# A helical minibinder on the loops of ferredoxin Fer2

An aspartate flanked by two tyrosines stands out in one loop of the target, ferredoxin Fer2, setting a negative charge between aromatic rings. The site around it includes an acidic helix and further loops of mixed polar and nonpolar character.

The target sequence is: MTGDQLPNIKVGRDAARDEGMDGEEETVTVEYLNYRVLVERDWDVEDEDLFEKAANTELDDTDHGTMEVGEYDYLLEAAEDHGYAWPFECRAASCANCAAFIKAGEVKMDMNLFLTDEEIEEMDLRLTCVAMPRSEGVKLVYGARRSDYLQQVVGEREV

The starting design, a three-helix minibinder of 65 residues, is: GRSYYRRMRKRFKSERDYDIFVLRKFIREFRDLIRTTTSPAHRARYERNLRKLQRLLAEALRRPQ

All structures and binding outcomes described here come from computation, and none has been measured. Each mutant is made from, and compared with, the working design, meaning the best variant up to that point.

At the start, the binder's first helix presents Arg2 to the target's Glu77, Glu80 and Asp81, while Arg6, Arg9 and Lys10 gather around the target's Tyr72, Asp73 and Tyr74. On the second helix, Tyr18 and Val22 meet target Asp110, and Phe26 lies against target Ala92, Met111 and Val130. The third helix rests Asn49 and Leu53 on target Leu113.

## The second helix and the tyrosine loop

The first mutant has proline in place of Glu29, a second-helix residue that only grazes target Arg91 and Ala92. The edit is predicted to be harmful. Proline makes no lasting contact and the binder moves, its Arg45 gaining a hydrogen bond to the backbone of target Ser94 as its Arg2 loses one to that of Glu77. Proline lacks an amide hydrogen and probably distorts the helix.

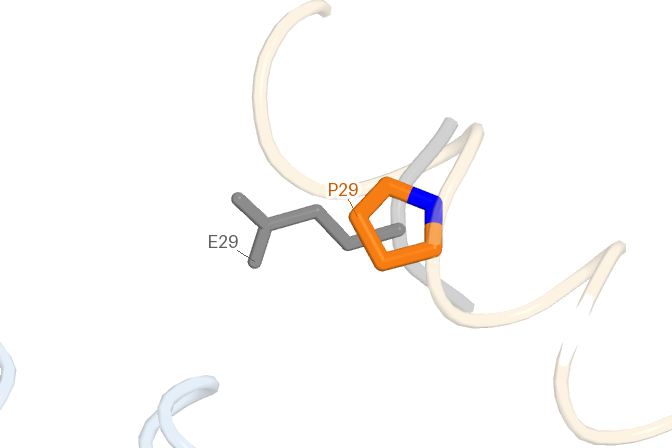
Proline (orange) in place of Glu29 (gray), with the old binder laid onto the new pose; target residues, blue in these close-ups, are too distant to appear here. These views use one predicted model apiece and draw its polar contacts as dashes; a bond that most other predictions lack is treated as absent in the text.

Methionine in place of Arg9 alters a residue that hydrogen-bonds to the backbone of target Tyr72 and leans on Tyr74. This is predicted to be very harmful, and the mutant cannot be placed reliably on the target. Methionine is long and flexible but offers neither charge nor a side-chain hydrogen-bond donor, which suggests that arginine's polar tip matters here.

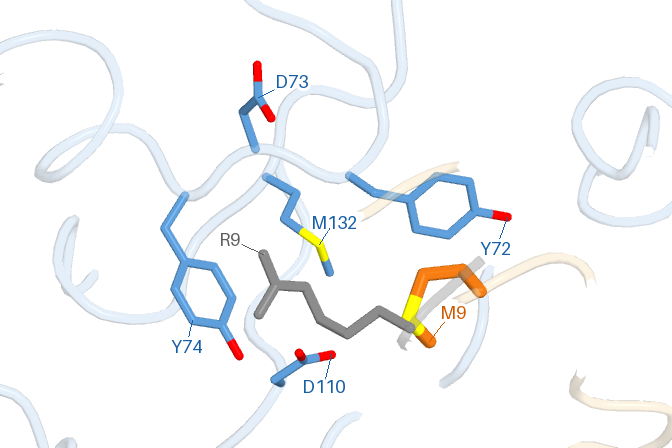
Methionine in place of Arg9, laid onto the earlier pose beside target Tyr72, Asp73 and Tyr74.

Arginine in place of Lys13 changes a binder loop residue with no regular partner on the target. The exchange is predicted to be harmless but brings no gain, so it is not kept. Arginine is equally unengaged, as might be expected of a conservative swap, although binder Lys52 now reaches target Leu113.

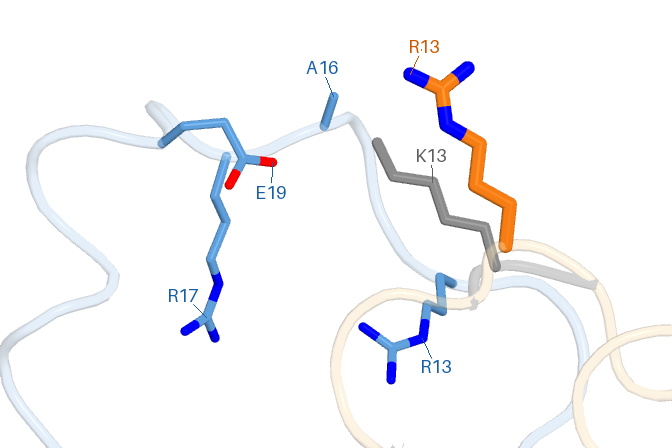
Arginine in place of Lys13, near target Arg13, Arg17 and Glu19.

The next mutant carries valine in place of Arg6, which lies against target Tyr72 and forms a salt bridge with Asp73. The predicted effect is harmful. Valine still touches the ring, but the salt bridge is gone and the binder sits differently. Arginine probably suits this spot because its aliphatic stem and charged end serve both neighbours at once.

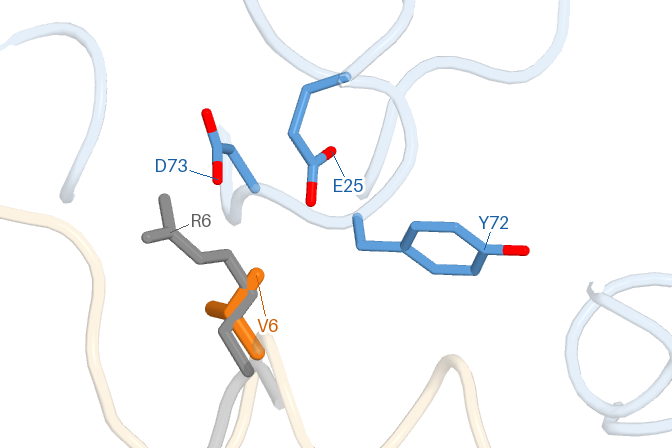
Valine in place of Arg6, with target Glu25, Tyr72 and Asp73.

Two edits come together in a mutant with arginine in place of Lys10 and isoleucine in place of Val22. The lysine pairs with target Glu25 and touches Tyr72, and the valine touches Asp110. Jointly they are predicted to be neutral, and the working design stands. The Tyr72 and Asp110 contacts persist, perhaps explaining the tolerance, although Arg10 gives up the salt bridge and approaches the positive charge of target Arg17.

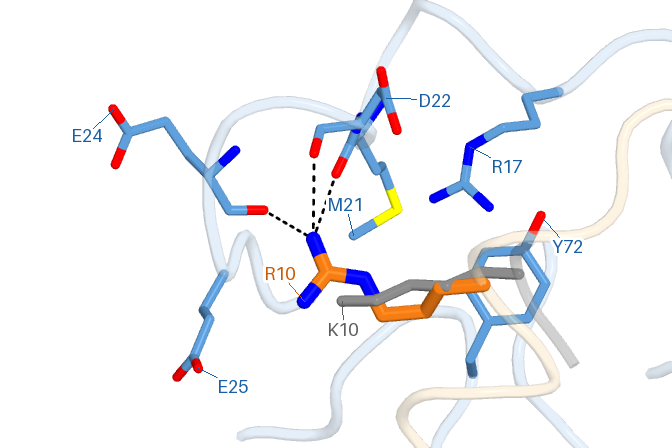
Arginine in place of Lys10, with target Arg17, Glu25 and Tyr72.

## Around the binder's first loop

Tryptophan in place of Phe12 enlarges a loop residue that has no consistent contact with the target. It is predicted to be harmful. The indole merely brushes target Ala15 and Asp18, while in the altered pose binder Arg2 loses its hydrogen bond to the Glu77 backbone and Arg6 leaves Tyr72. The extra bulk may displace the first helix.

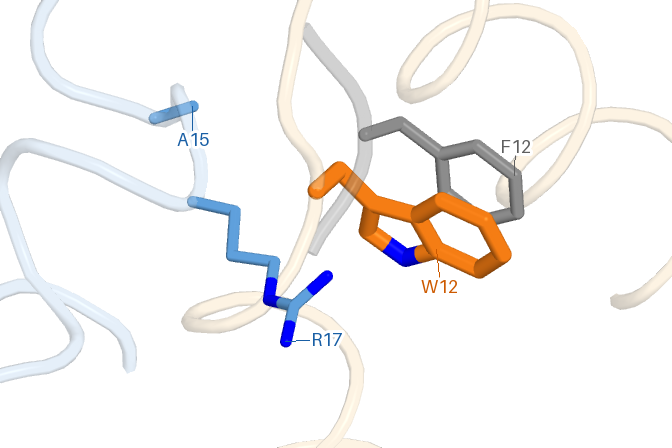
Tryptophan in place of Phe12, near target Ala15 and Arg17.

With leucine in place of Arg9, the edit again falls on the partner of the target's Tyr72 backbone and Tyr74. The prediction is that it does harm. Leucine touches Tyr72 but cannot supply the hydrogen bond, a likely reason why the binder slips. Binder Tyr5 takes up target Tyr74, while Arg2 parts from target Glu80 and Lys10 from Tyr72.

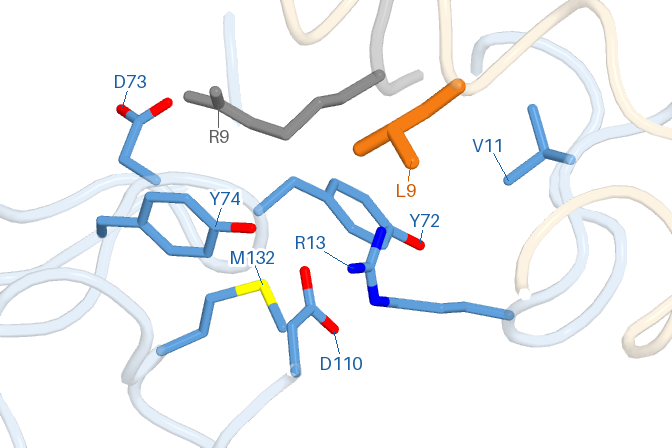
Leucine in place of Arg9, with target Tyr72, Tyr74 and Asp110.

Glutamine in place of Lys13 removes a charge from a loop position that holds nothing on the target. This edit is predicted to make little difference and is not carried forward. Glutamine also finds no partner, so the charge seems dispensable at this stage. Elsewhere, binder Arg6 trades its contact with target Tyr72 for a salt bridge to Asp81, and Arg2 loses its bond to the Glu77 backbone.

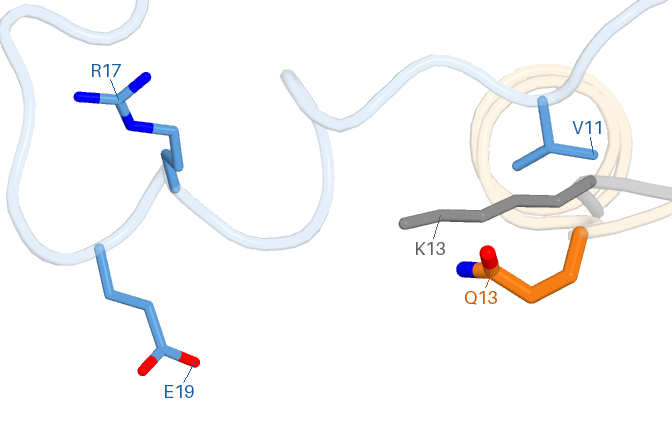
Glutamine in place of Lys13, near target Val11, Arg17 and Glu19.

## The surface facing target Asp110

Leucine in place of Val22 lengthens a side chain that sits against target Asp110. The change is predicted to be severely harmful, and no dependable bound arrangement emerges. Since isoleucine is tolerated here in the earlier paired mutant, shape is a likelier cause than volume: valine and isoleucine branch next to the backbone, whereas leucine branches farther out.

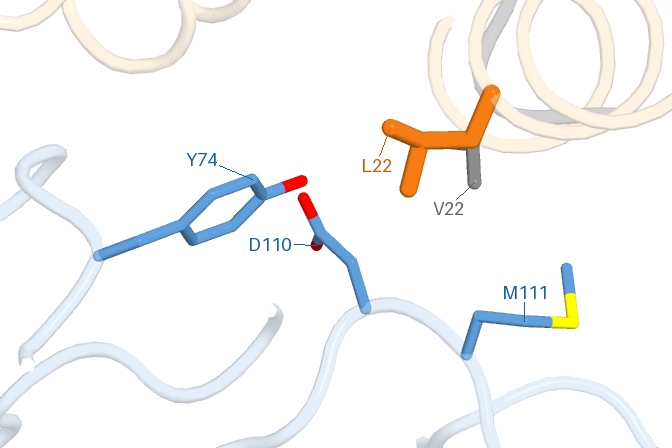
Leucine in place of Val22, laid onto the earlier pose beside target Tyr74, Asp110 and Met111.

One helical turn away, a mutant has leucine in place of Tyr18, which both touches target Asp110 and hydrogen-bonds to it. This is predicted to be harmful. Leucine keeps no hold on the target, and binder Arg9 loses Tyr72 and Tyr74 as the complex rearranges. New links from binder Tyr5 to Tyr74 and from Arg2 to Glu77 apparently do not compensate.

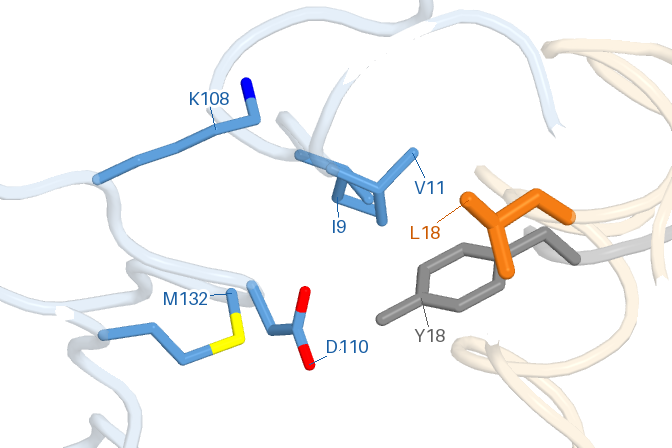
Leucine in place of Tyr18, with target Lys108, Asp110 and Met132.

## The first helix and its adjoining loop

Serine in place of Arg9 is combined with glutamate in place of Phe12. Only the arginine has steady target partners, Tyr72 and Tyr74. The pair is predicted to be harmful. Neither new residue engages the target, and in the repositioned binder Arg2 lets go of target Glu77 and Glu80. Losing Arg9 is a plausible cause, but the two edits cannot be separated.

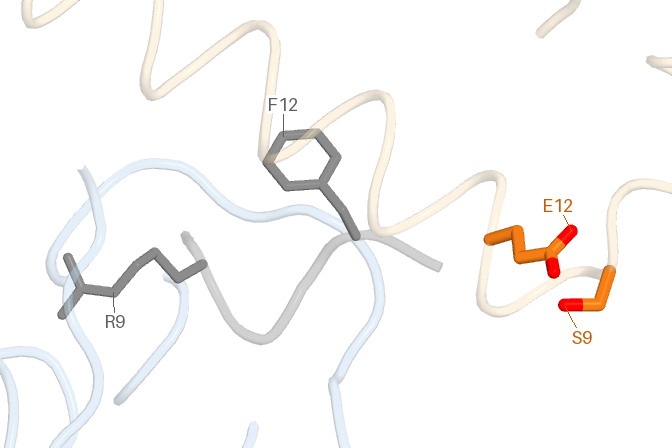
Serine in place of Arg9 and glutamate in place of Phe12, with the old binder laid onto the new pose and no target residue in range.

Isoleucine in place of Phe12 puts a smaller nonpolar side chain at the same loop position, where the ring has no settled target contact. The edit is predicted to be very helpful, and this mutant becomes the working design. Isoleucine does not engage the target either, and the only gain is a salt bridge from binder Arg2 to target Glu77. The contacts do not explain so large an effect; a better fit within the binder is one possibility.

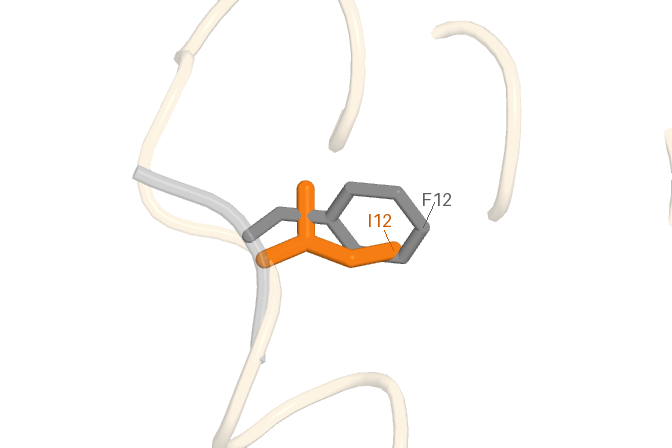
Isoleucine in place of Phe12, with the old binder laid onto the new pose and no target residue nearby.

The next mutant has leucine in place of both Tyr5 and Arg7. In the working design the tyrosine has no stable partner, while the arginine lies against target Asp18 in a salt bridge. The combination is predicted to be harmless, without benefit, and is set aside. The binder moves and neither leucine holds the target, suggesting that this salt bridge is not essential.

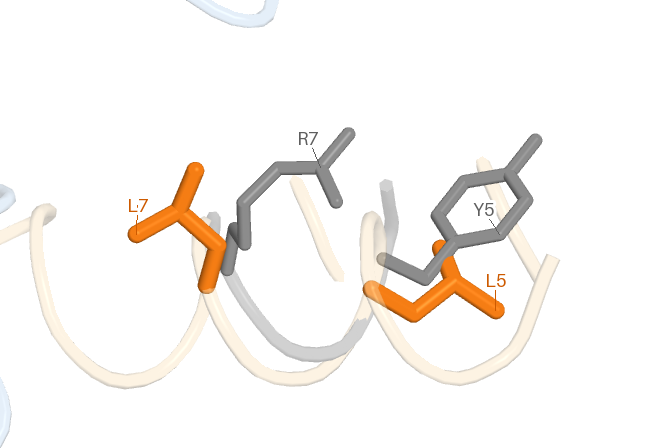
Leucine in place of Tyr5 and of Arg7, with the old binder laid onto the new pose and no target residue close enough to draw.

Glutamate in place of Arg9 reverses the charge of a residue that now touches both target Tyr72 and Tyr74 and still bonds to the Tyr72 backbone. The predicted harm is large. In the changed pose, glutamate lies near target Asp110, where the two negative charges probably repel. A new hydrogen bond from binder Lys25 to Tyr74 does not rescue it.

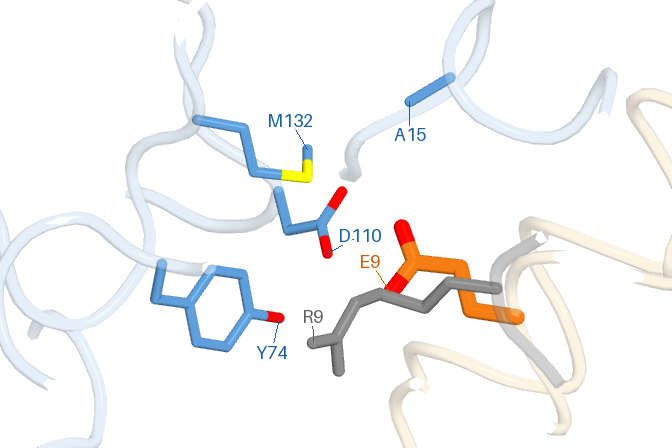
Glutamate in place of Arg9, with the old binder laid onto the new pose near target Tyr74, Asp110 and Met132.

## Between the tyrosine loop and target Asp110

Methionine in place of Lys10 is paired with isoleucine in place of Val22. At this stage the lysine touches only target Tyr72, and the valine Asp110. Together the edits are predicted to be helpful, and both enter the working design. Methionine lies along target Glu25 and Tyr72, and isoleucine stays on Asp110. As the binder resettles, its Tyr5 bonds to Tyr74 and its Arg9 forms a salt bridge with Asp110, while Arg2 leaves target Glu80 and Phe30 leaves Ser94. Methionine suits aromatic neighbours and may contribute, but neither edit is tested alone.

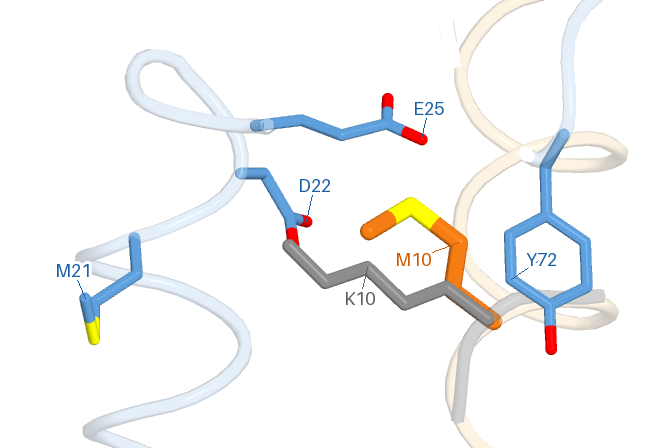
Methionine in place of Lys10, with target Met21, Glu25 and Tyr72.

Isoleucine in place of Tyr18 replaces the ring that rests on target Asp110 and hydrogen-bonds to it. This mutant's edit is predicted to be strongly harmful. Isoleucine meets target Gly12 instead, binder Arg9 loses Tyr74 and its bond to the Tyr72 backbone, and Lys52 leaves Leu113, although binder Tyr5 picks up a bond to Asp110. Both aliphatic replacements of Tyr18 dislodge Arg9, so the tyrosine probably helps to align the binder.

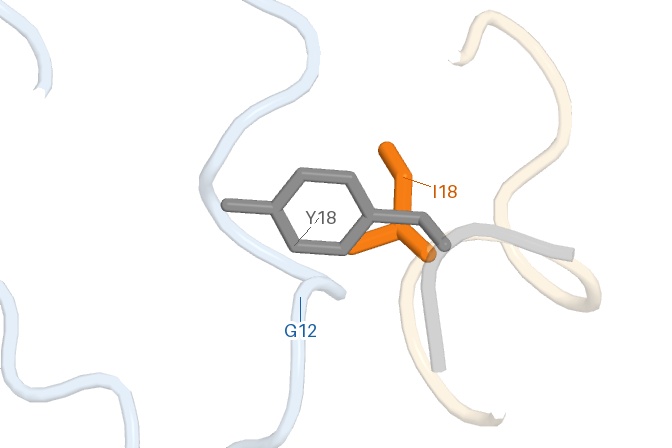
Isoleucine in place of Tyr18, with the old binder laid onto the new pose beside target Gly12.

Tryptophan in place of Tyr5 changes a residue that currently lies against target Tyr74 and hydrogen-bonds to it. The predicted effect is neutral, and tyrosine stays. Tryptophan keeps a hydrogen bond without the close packing, and binder Tyr18 reaches target Tyr72 in the adjusted pose. The loss and gain may roughly cancel.

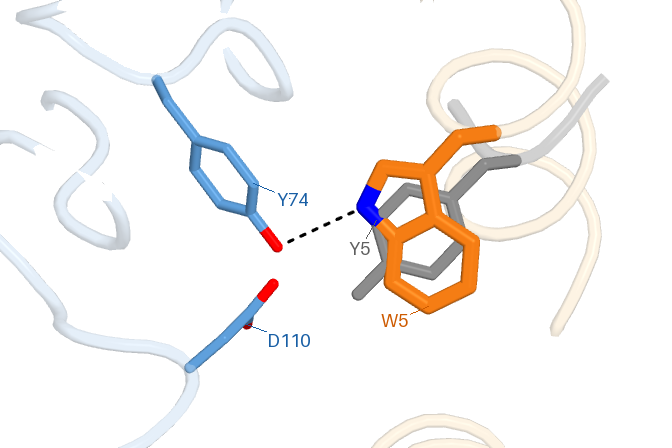
Tryptophan in place of Tyr5, with target Tyr74 and Asp110.

## The target's Ser94 loop and the end of the first helix

Histidine in place of Phe30 alters a ring that contacts target Ala92 and Leu113. The edit is predicted to be helpful and joins the working design. Histidine keeps Ala92, gives up Leu113 and hydrogen-bonds to target Ser94. With the accompanying movement, binder Leu33 meets target Cys90 and Arg2 regains Glu80, while Tyr5 releases Tyr74. A smaller, polar ring plausibly suits a patch where a serine lies among nonpolar residues.

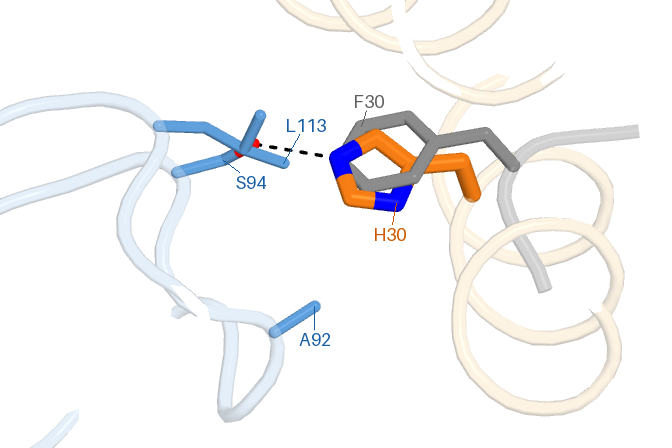
Histidine in place of Phe30, with target Ala92, Ser94 and Leu113.

Glycine in place of Arg11 removes a first-helix side chain that has no persistent target contact. It is predicted to be harmless, but offers no advantage and is not adopted. Glycine makes no contact either, though the binder reorients so that its Tyr5 returns to target Tyr74 and its Tyr18 touches Tyr72. Glycine's flexibility may cost little so near the end of a helix.

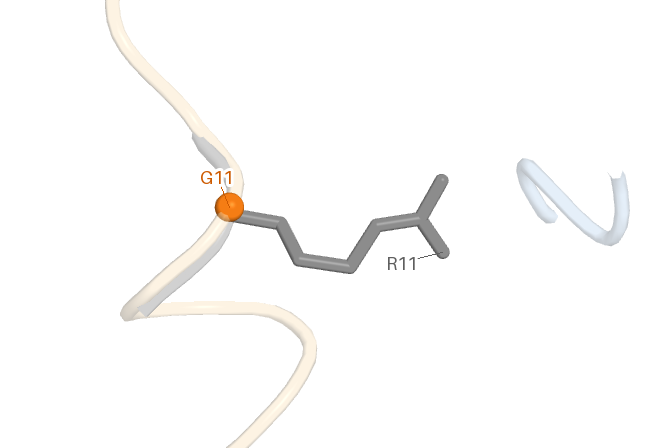
Glycine in place of Arg11, with the old binder laid onto the new pose and no target residue within reach.

## The interface as a whole

The best design overall has methionine in place of Lys10, isoleucine in place of both Phe12 and Val22, and histidine in place of Phe30. It is predicted to be far better than the start, and its interface is modelled with confidence.

Its sequence is: GRSYYRRMRMRIKSERDYDIFILRKFIREHRDLIRTTTSPAHRARYERNLRKLQRLLAEALRRPQ

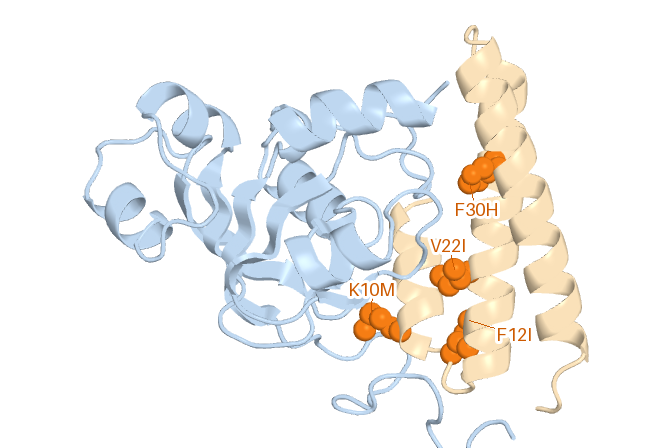
The final complex, with the target pale blue, the binder pale orange and the side chains that differ from the start as orange spheres.

On the first helix, the predictions favor arginines facing the target's acids and tyrosines. Arg9 bonds to the backbone of target Tyr72 and touches both rings, and every mutant lacking it fares worse. Arg6 pairs with target Glu25 and Asp73, and Arg2, never edited, with Glu77, Glu80 and Asp81. Position 10 accepts a long side chain against Tyr72 and need not be charged.

On the second helix, they favor a hydrogen-bonding tyrosine at 18 and valine or isoleucine at 22, both against target Asp110, with histidine at 30 beside Ser94. Binder Phe26 and Leu53 cover the nonpolar patch around target Met111, while Arg45, Tyr46 and Asn49 surround Ser94, though no mutant tests these positions. Away from direct contact, isoleucine is preferred to the aromatic rings tried at binder position 12, and positions 5, 7, 11 and 13 tolerate the edits made.

The predictions weigh against replacing Arg9, especially with glutamate or methionine, and against valine at 6, tryptophan at 12, an aliphatic residue at 18, leucine at 22 and proline at 29 within the second helix.